# Reading an antibody interface with a Paracoccus CcdB family protein

The surface this antibody Fv covers on its target, a CcdB family protein from Paracoccus, is made mostly of strands and loops, with a small contribution from a helix. It mixes arginines, acidic and amide side chains, and a nonpolar patch of prolines and leucines.

Target sequence: MAQFDVYRLPDGRHLVDLQTDLVTVEASRITAPMVRPTSPLALTRLTPPVRLNDQDWVVIVPQLAAIPARNLRQRVGSLSDHADEIFRAIDILTHGF

Starting antibody: VH: EVQLQQSGPVLVKPGASVKISCKASGYKYAFLNMHWVRQSNGKSLEWIGRIYLKDESTSYKHNFKDKASLTVDKSSSTAYMELHSLTSEDSAVYYCARNFGEYWGQGTTLTVSS VL: QAVVTQESALTTSPGETVTLTCRSSTGAITAINSVNWVQEKPDHLFTGLIAGTYDRLPGVPARFSGSLIGDKAALTITGAQTEDEAIYFCALYYEGTNVFGGGTKLTVL

Structure prediction before any mutation:
């Protein structure tokens, strides 16, 4: 379980783990949901587009939520290649810049 | 609704280069990941490569690294594949596909004839 | 590098459940691998069905589902229909590239 790991939940939702590896929180991970882009594809600085396994996704950073760590079971990839865009969106959400 | 419109069929001589276009209609940035695939002999599919619109990074299948060059024009939402040093073995139908298989272009028939 | 293998042909009947498989020469297909399924109908009409091994694409009928069965990826058609007669390709995402299988011709009689 590492920052930027992507999990598929049993109901088909996808979550990216955004919790830093430098902090231990035993029961939960802070996550954001991902959705497949639909038409129209709206790109904002708070909803960065990402590539997962050569597929287009959008990370919905404003919907950060803590998820019980025990619910993050099926890892389907990583968004570590998109860390800078995701961090920028989190910074905008939390700090305005 | 997103549509992928490819350039028309091409007939060229061996040794030529050709550039095939794939225009995504709909909204600006109607694709972010564009894949290119070819079908030879009416059955075999080969993945050629992919270009990511945001940073224009590319990935190619090993045997296409020197054959294909992928580019994009962000302002027109158009992806391009240039094919180099063509031989008769490159005769096939070439497809663009968004989100790897979600939406497909209509295909561009390439004929390389001596 | 990777070779992806599919059944060359399968026959089913309307209303039957049929399962197509997709196997990798590199080992078992797991949840961290991504397999896409694509349907080809006459006149080179390609339609994406399944992405990310499991996820039915928008507009795809509910009778299509993707899964892992043992060491293979699988496409299951629950209650096959005559319009499902087509060629079905899987593509495996492997080491930054995609590899197609040879395709399965599904006949519905």
């Amino acid at each position: 379980m590492a920052q930027f790991d992507v999990y598929r939940l049993p109901d088909g939702r996808h979550l990216v783990d955004l919790q830093t590896d430098l902090v231990t929180v035993e029961a939960s991970r802070i996550t954001a949901p991902m959705v497949r882009p639909t038409s129209p594809l709206a790109l904002t600085r708070l909803t960065p587009p990402v590539r997962l396994n050569d597929q287009d996704w959008v990370v919905i950073v404003p919907q950060l939520a803590a998820i019980p760590a025990r619910n993050l079971r099926q890892r389907v990839g990583s968004l570590s290649d998109h860390a800078d865009e995701i961090f920028r969106a989190i910074d905008i959400l939390t700090h305005g810049f | 609704e997103v549509q992928l419109q490819q350039s028309g069929p091409v007939l060229v001589k061996p040794g030529a280069s050709v550039k095939i276009s794939c225009k995504a209609s709909g909204y600006k940035y109607a694709f972010l990941n564009m894949h290119w695939v070819r079908q030879s002999n009416g059955k075999s599919l080969e993945w050629i490569g992919r270009i990511y619109l945001k940073d224009e990074s590319t990935s190619y299948k090993h045997n296409f690294k020197d054959k294909a060059s992928l580019t994009v024009d962000k302002s027109s939402s158009t992806a391009y594949m240039e094919l180099h040093s063509l031989t008769s073995e490159d005769s096939a139908v070439y497809y663009c596909a968004r989100n790897f298989g979600e939406y497909w272009g209509q295909g561009t028939t390439l004929t390389v004839s001596s | 590098q990777a070779v992806v293998t599919q059944e060359s042909a399968l026959t089913t009947s309307p209303g039957e459940t049929v399962t197509l498989t997709c196997r990798s020469s590199t080992g078992a297909i797991t949840a961290i691998n991504s397999v896409n399924w694509v349907q080809e109908k006459p006149d080179h009409l390609f339609t994406g069905l399944i992405a990310g091994t499991y996820d039915r694409l928008p507009g795809v009928p509910a009778r299509f589902s993707g899964s892992l069965i043992g060491d293979k990826a699988a496409l299951t058609i629950t209650g096959a229909q005559t319009e499902d007669e087509a060629i079905y390709f899987c593509a495996l995402y492997y080491e930054g590239t995609n590899v197609f299988g040879g395709g399965t011709k599904l006949t519905v009689l």

All structures and binding outcomes here are computer predictions, based on a model's assessment of the interface rather than on measurements.

Antibody residues are marked heavy or light; all others belong to the target. Numbering runs sequentially along each chain, not by an antibody scheme. Each trial edits the incumbent, the best design so far, and is compared with it.

## Trial 1

Q: What follows from changing heavy Tyr27 to Pro in CDR-H1 and light Gly52 to Ser in CDR-L2?

A: The predicted effect is neutral, and the incumbent stays. Heavy position 27 gives up its contact with target Pro40, while light Ser52 hydrogen-bonds to Arg36, which glycine only grazes. The loss and gain may cancel.

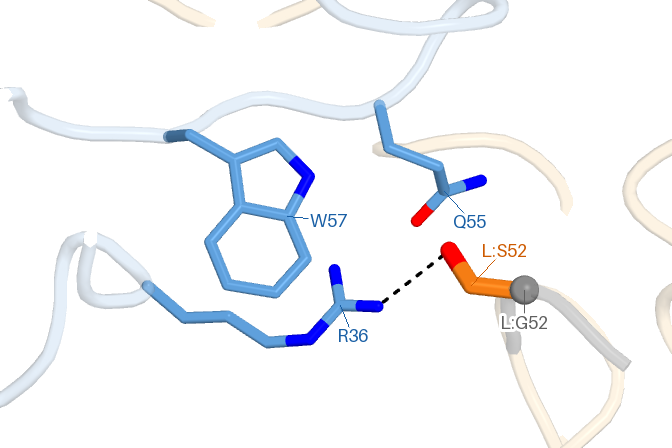
Light Gly52 to Ser, with the old residue gray, the new one orange, and target Arg36, Gln55 and Trp57 blue. Throughout, dashed lines are the polar contacts of just the one model drawn; the description keeps to bonds found in a majority of the models.

## Trial 2

Q: How does the design fare with heavy Tyr52 to Ile in CDR-H2 and light Asp55 to Glu in CDR-L2?

A: The pair is computed to be strongly unfavorable and is dropped. Heavy Tyr52 normally hydrogen-bonds to the target's Pro49 backbone and rests against Arg51 and His82, while light Asp55 forms salt bridges with Arg8 and Arg36. Isoleucine lacks the ring and hydroxyl, and glutamate may reach too far, but no reliable complex emerges to test either idea.

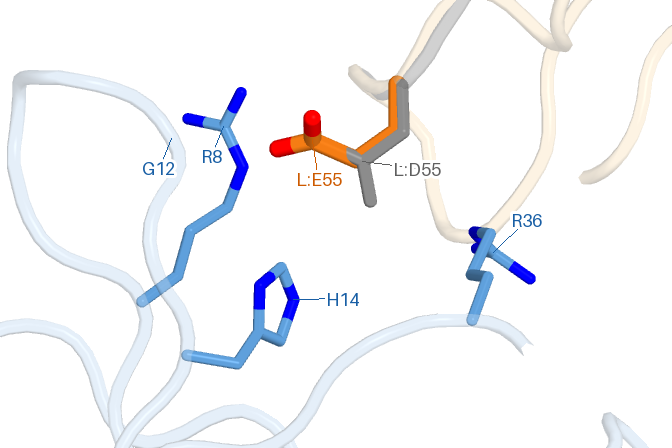
Light Asp55 to Glu, overlaid on the earlier pose near target Arg8 and Arg36.

## Trial 3

Q: What about heavy His35 to Leu in CDR-H1 with heavy Asn99 to His in CDR-H3?

A: These edits are predicted to diminish binding sharply and are discarded. In the incumbent, heavy His35 and heavy Asn99 make hydrogen bonds along target Asp54, Gln55 and Asp56. The variant's placement is uncertain, but leucine's side chain cannot hydrogen-bond, and a ring at heavy 99 may crowd this stretch.

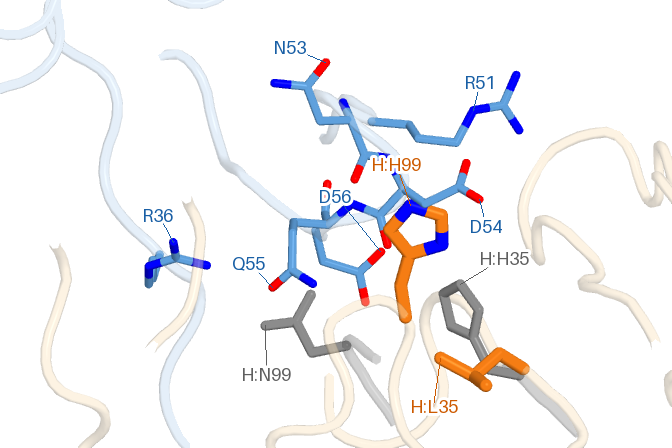
Heavy Asn99 to His and heavy His35 to Leu, overlaid on the earlier pose near target Asp54, Gln55 and Asp56.

## Trial 4

Q: What is the effect of heavy Leu32 to Ile in CDR-H1 and light Asn98 to Asp in CDR-L3?

A: They are expected to reduce affinity greatly, so neither is kept. Heavy Leu32 sits against target Leu43, Pro49 and Asp56, and light Asn98 hydrogen-bonds to Asp54. The new contacts are unresolved. Isoleucine's earlier branching may fit poorly, and the added carboxylate may repel Asp54.

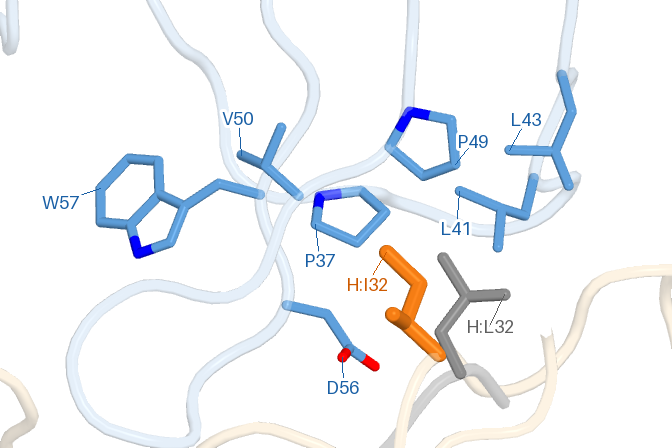
Heavy Leu32 to Ile, overlaid on the earlier pose near target Leu43, Pro49 and Asp56.

## Trial 5

Q: How do heavy Tyr29 to Phe in CDR-H1 and heavy Asn99 to Ser compare with the incumbent?

A: Predicted binding is about unchanged, and the incumbent stands. Heavy position 29 loses touch with target Leu43. Heavy Ser99 still hydrogen-bonds to Asp56 but lets go of Gln55, and hydrogen bonds from heavy Leu32 and heavy His35 disappear. The contacts do not explain why these losses cost so little.

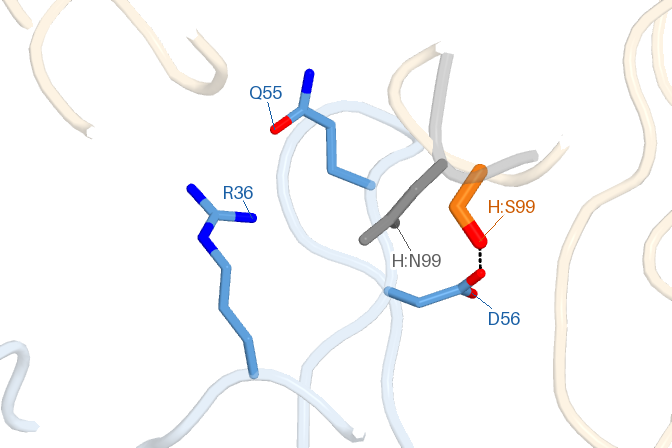
Heavy Asn99 to Ser beside target Arg36, Gln55 and Asp56.

## Trial 6

Q: What happens with light Ala51 to Gln in the framework and light Asp55 to Ser?

A: The predicted effect is strongly negative, and both are set aside. Light Ala51 only brushes target Arg36 and Gln55, and glutamine may lack room there. Serine removes the charge that pairs with Arg8 and Arg36. Without a dependable pose, both explanations remain inferences.

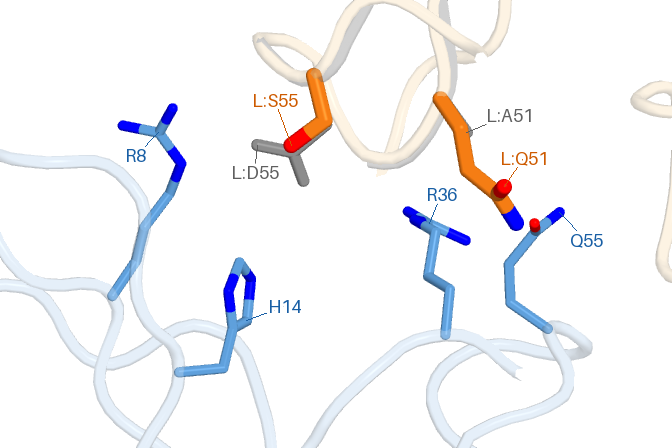
Light Ala51 to Gln and light Asp55 to Ser, overlaid on the earlier pose near target Arg8, Arg36 and Gln55.

## Trial 7

Q: What comes of heavy Asn33 to Tyr in CDR-H1 and heavy Lys54 to Trp in CDR-H2?

A: The combination is computed to be highly unfavorable and is not adopted. Heavy Asn33 lies against target Arg51 and Asp56, and heavy Lys54 forms a salt bridge with Glu85. The variant cannot be placed confidently. Tyrosine may be too bulky, while tryptophan forfeits the charge pairing.

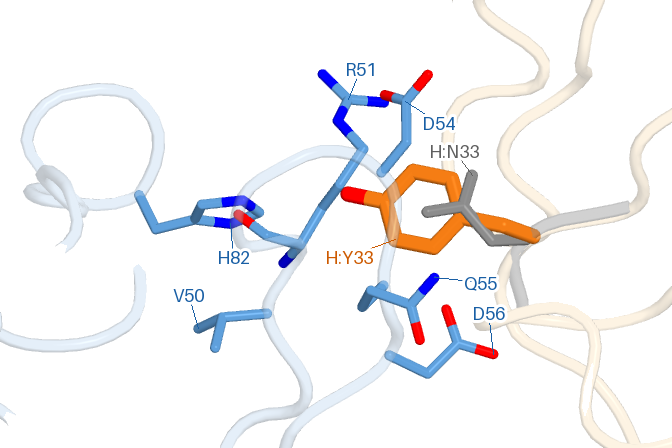
Heavy Asn33 to Tyr, overlaid on the earlier pose near target Arg51 and Asp56.

## Trial 8

Q: How does heavy Leu32 to Ile fare alongside heavy Asn99 to Phe?

A: This pairing is predicted to diminish binding severely and is dropped. Both original residues touch and hydrogen-bond to target Asp56, so the edits may disturb one site from two sides, though the new arrangement is uncertain. Phenylalanine, like histidine earlier, may be too large for heavy 99.

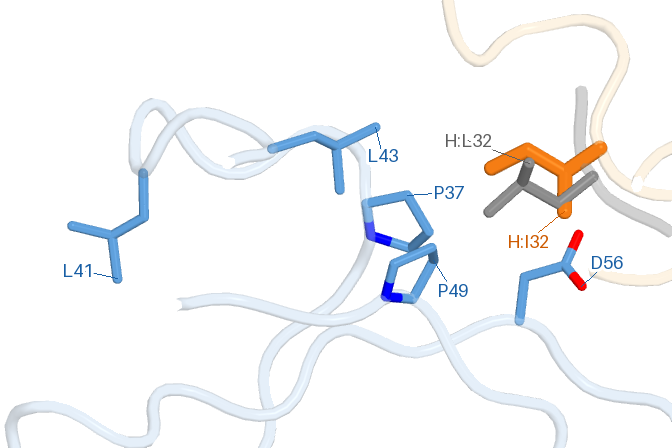
Heavy Leu32 to Ile near target Leu41, Leu43, Pro49 and Asp56.

## Trial 9

Q: What follows from heavy Lys28 to Thr in CDR-H1 and light Tyr54 to Phe in CDR-L2?

A: The pair is expected to enhance affinity, and the variant becomes the incumbent. Heavy position 28 makes no lasting target contact in either form. Light Phe54 keeps the ring against target Arg8 and Gln74 but loses the hydrogen bond to Gln74; light Asn98 also loses its bond to Asp54. The hydroxyl appears dispensable, yet the contacts do not account for the gain.

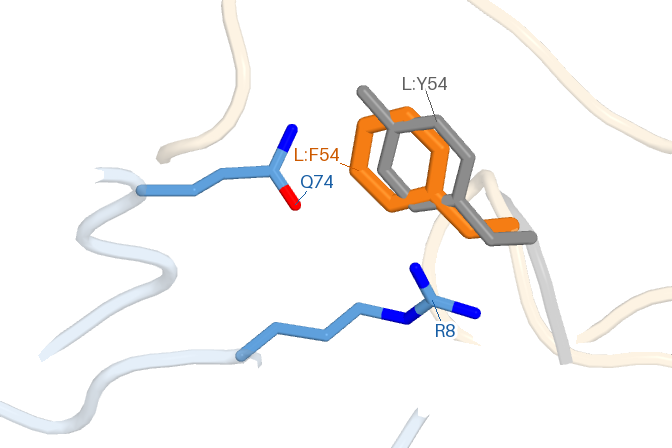
Light Tyr54 to Phe beside target Arg8 and Gln74.

## Trial 10

Q: What about heavy Phe31 to His in CDR-H1 with heavy Arg50 to Asp in CDR-H2?

A: The predicted effect is large and negative, so the incumbent stays. There, heavy Phe31 leans on target Leu43 and Pro49, and heavy Arg50 forms a salt bridge with Asp54 despite lying near Arg51. No trustworthy pose results. Histidine may suit the nonpolar patch less well, and the charge reversal may repel Asp54.

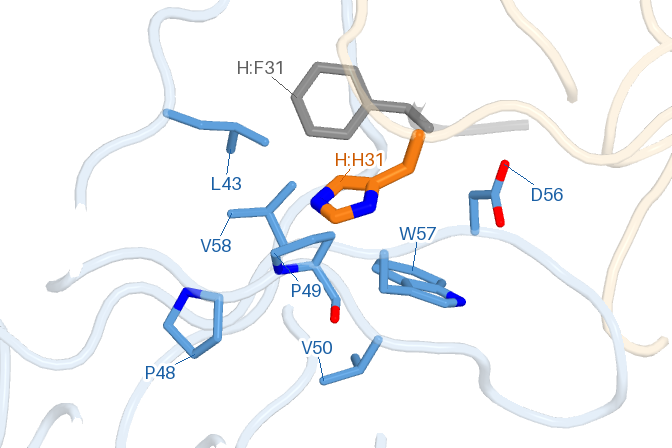
Heavy Phe31 to His, overlaid on the earlier pose near target Leu43 and Pro49.

## Trial 11

Q: What happens with heavy Phe100 to Leu in CDR-H3 and light Ile32 to Glu in CDR-L1?

A: These edits are predicted to boost binding, and both carry forward. Light Ile32 touches target Arg75 and Val76; glutamate stays against Arg75 and adds a salt bridge to it. Heavy position 100 loses a faint contact with Gln55, and heavy Phe31 gains one with Asp56. The new charge pair is a plausible cause, though it is not tested alone.

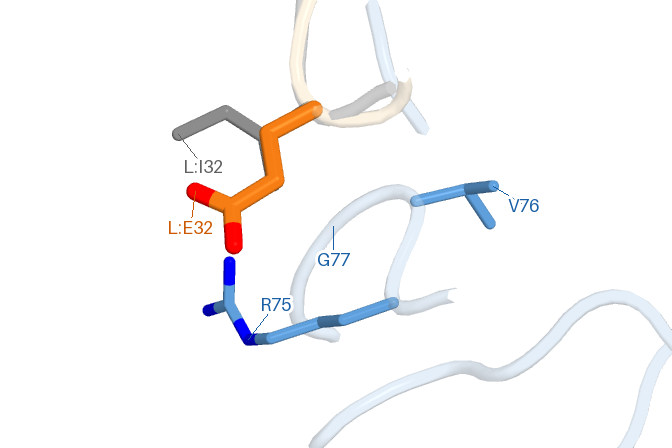
Light Ile32 to Glu beside target Arg75 and Val76.

## Trial 12

Q: What is the effect of heavy Arg50 to Tyr and light Asn98 to Val?

A: They are computed to be very unfavorable and are discarded. The incumbent holds target Asp54 through a salt bridge from heavy Arg50 and a restored hydrogen bond from light Asn98. The variant's geometry is unresolved, but tyrosine lacks the charge and valine the amide, probably leaving Asp54 poorly partnered.

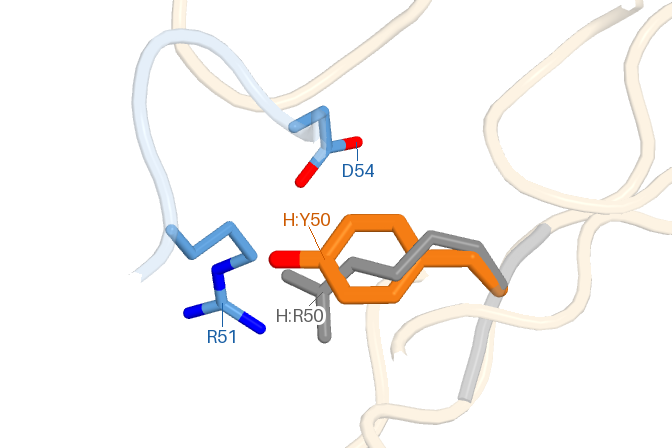
Heavy Arg50 to Tyr, overlaid on the earlier pose near target Arg51 and Asp54.

## Trial 13

Q: How does the design fare with light Ala51 to Trp and light Asp55 to Asn?

A: The pair is expected to reduce affinity steeply, and neither edit is kept. Asparagine resembles aspartate but offers no charge to target Arg8 and Arg36. Tryptophan may also crowd Arg36 and Gln55, which alanine merely skims. No reliable pose is available to separate these possibilities.

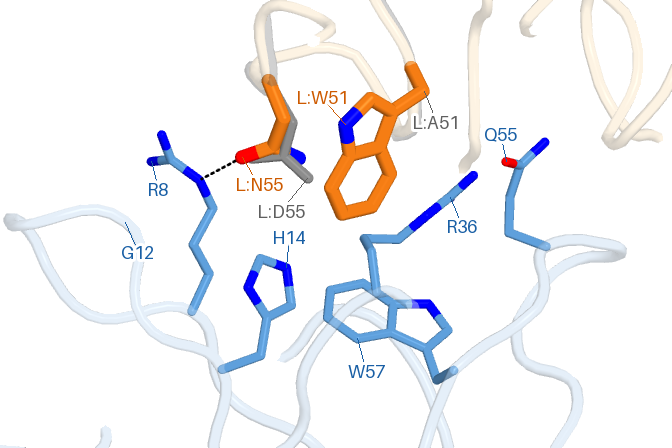
Light Asp55 to Asn and light Ala51 to Trp near target Arg8, Arg36 and Gln55.

## Trial 14

Q: What comes of heavy Tyr27 to Trp, together with heavy Glu102 to Pro in CDR-H3?

A: The predicted effect is negative, and the incumbent remains. Heavy position 27 trades a glancing contact with target Ser39 for one with Thr38, while heavy 102 has no stable contact either way. Heavy Gly26 loses its backbone hydrogen bond to Ser39, and heavy Phe31 leaves Asp56. Either edit might shift the loops.

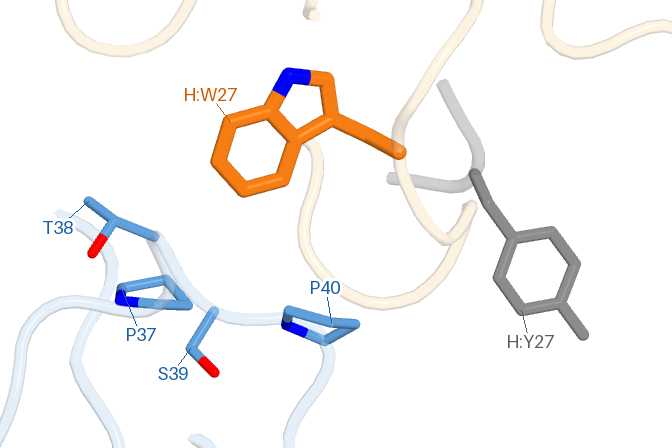
Heavy Tyr27 to Trp near target Thr38, Ser39 and Pro40.

## Trial 15

Q: How do heavy Asn33 to Ser and heavy Asn99 to Asp compare with the incumbent?

A: They are computed to be favorable and join the incumbent. Where heavy Asn33 rests on target Arg51, serine hydrogen-bonds to Asp56 through both backbone and side chain. Heavy Asp99 loses a hydrogen bond to Gln55 but keeps its packing and its bond to the Asp56 backbone, despite the nearby like charge.

Heavy Leu32 gains contact with Leu41 and Asp56, while heavy Phe31 releases Pro37 and Leu43 and heavy Gly26 releases Ser39. A closer fit around Asp56 may outweigh these losses and the repulsion, though neither edit can be credited alone.

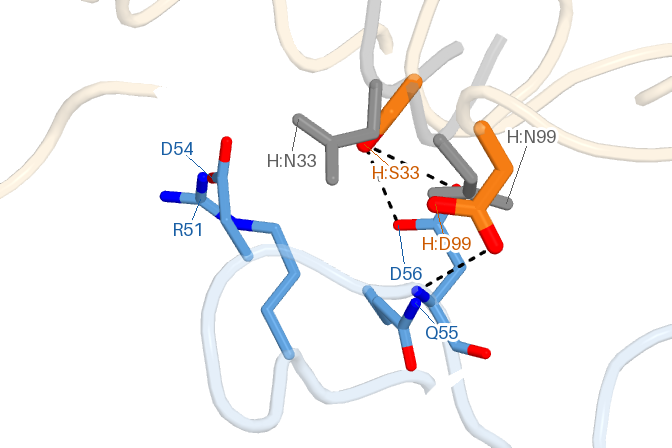
Heavy Asn99 to Asp and heavy Asn33 to Ser near target Arg51, Gln55 and Asp56.

## Trial 16

Q: What about light Leu57 to Asn in CDR-L2 with light Asn98 to His?

A: Expected affinity stays about level, so the edits are not adopted. Light His98 preserves the hydrogen bond to target Asp54, suggesting that another donor can serve here. Light position 57 loses a marginal contact with Arg36. Heavy Tyr27 leaves Pro40, heavy Leu32 leaves Leu41, and heavy Asp99 loses its bond to Asp56, all without evident net cost.

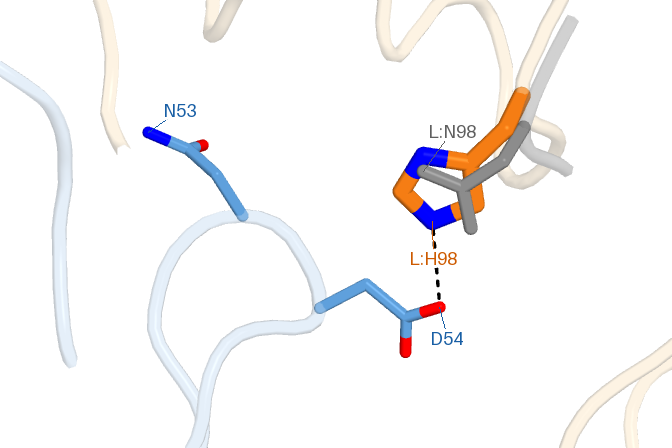
Light Asn98 to His beside target Asn53 and Asp54.

## Trial 17

Q: What follows from heavy Leu32 to Ser, together with light Ala31 to Thr in CDR-L1?

A: The pair is predicted to diminish binding greatly and is dropped. Light Thr31 stays against target Gln74 and adds a hydrogen bond to the Arg75 backbone. Heavy Ser32, however, abandons Pro37 and Leu41 and only grazes Arg51 and Asp56. Heavy Ser33 and heavy Asp99 lose hydrogen bonds to Asp56, although heavy Phe31 gains contact with Leu43 and Pro49. Leucine may both cover the nonpolar patch and steady its polar neighbors.

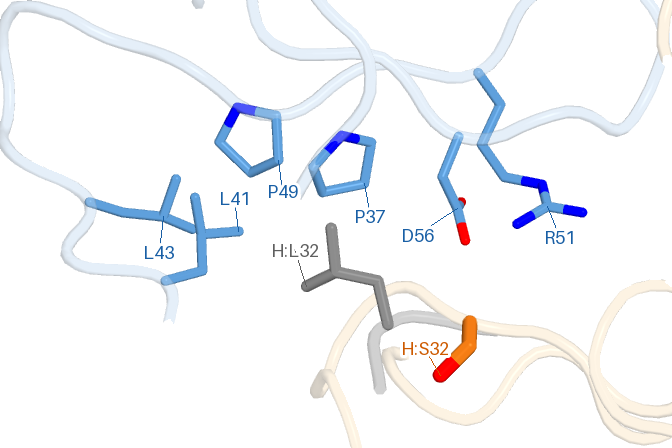
Heavy Leu32 to Ser near target Pro37, Leu41, Arg51 and Asp56.

## What this target wants

The best design comes from trial 15, and its predicted binding is far better than the start's. It carries heavy Lys28 to Thr, heavy Asn33 to Ser, heavy Asn99 to Asp, heavy Phe100 to Leu, light Ile32 to Glu and light Tyr54 to Phe.

Final antibody: VH: EVQLQQSGPVLVKPGASVKISCKASGYTYAFLSMHWVRQSNGKSLEWIGRIYLKDESTSYKHNFKDKASLTVDKSSSTAYMELHSLTSEDSAVYYCARDLGEYWGQGTTLTVSS VL: QAVVTQESALTTSPGETVTLTCRSSTGAITAENSVNWVQEKPDHLFTGLIAGTFDRLPGVPARFSGSLIGDKAALTITGAQTEDEAIYFCALYYEGTNVFGGGTKLTVL

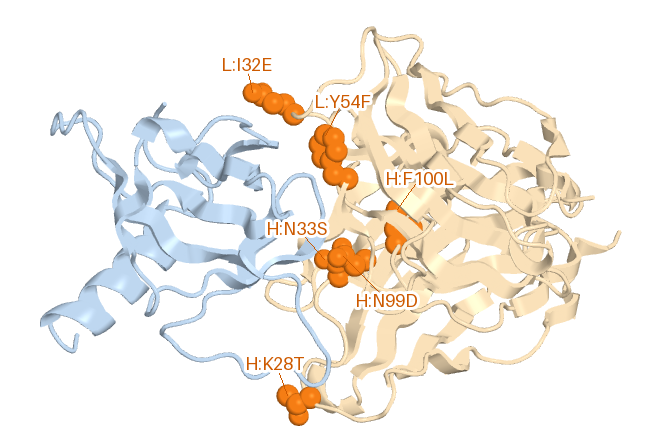
The whole final complex, with the target pale blue, the antibody pale orange, and side chains that differ from the start as orange spheres.

Because every trial pairs edits, preferences at single positions are inferences. The predictions favor compact polar side chains around target Gln55 and Asp56: serine at heavy 33 and aspartate at heavy 99, where asparagine and serine also appear workable. For target Asp54, they favor a positive charge at heavy 50 and a hydrogen-bond donor at light 98.

Around this core, they favor leucine at heavy 32 against the nonpolar patch, aspartate at light 55 for Arg8 and Arg36, glutamate at light 32 for Arg75, and phenylalanine at light 54 against Arg8 and Gln74. They also support retaining heavy His35, heavy Tyr52 and heavy Lys54.

The predictions disfavor designs with rings at heavy 33 or 99, bulk at light 51, or lost salt bridges. Even conservative edits, such as heavy Leu32 to Ile and light Asp55 to Glu, appear only in designs predicted to bind far less well.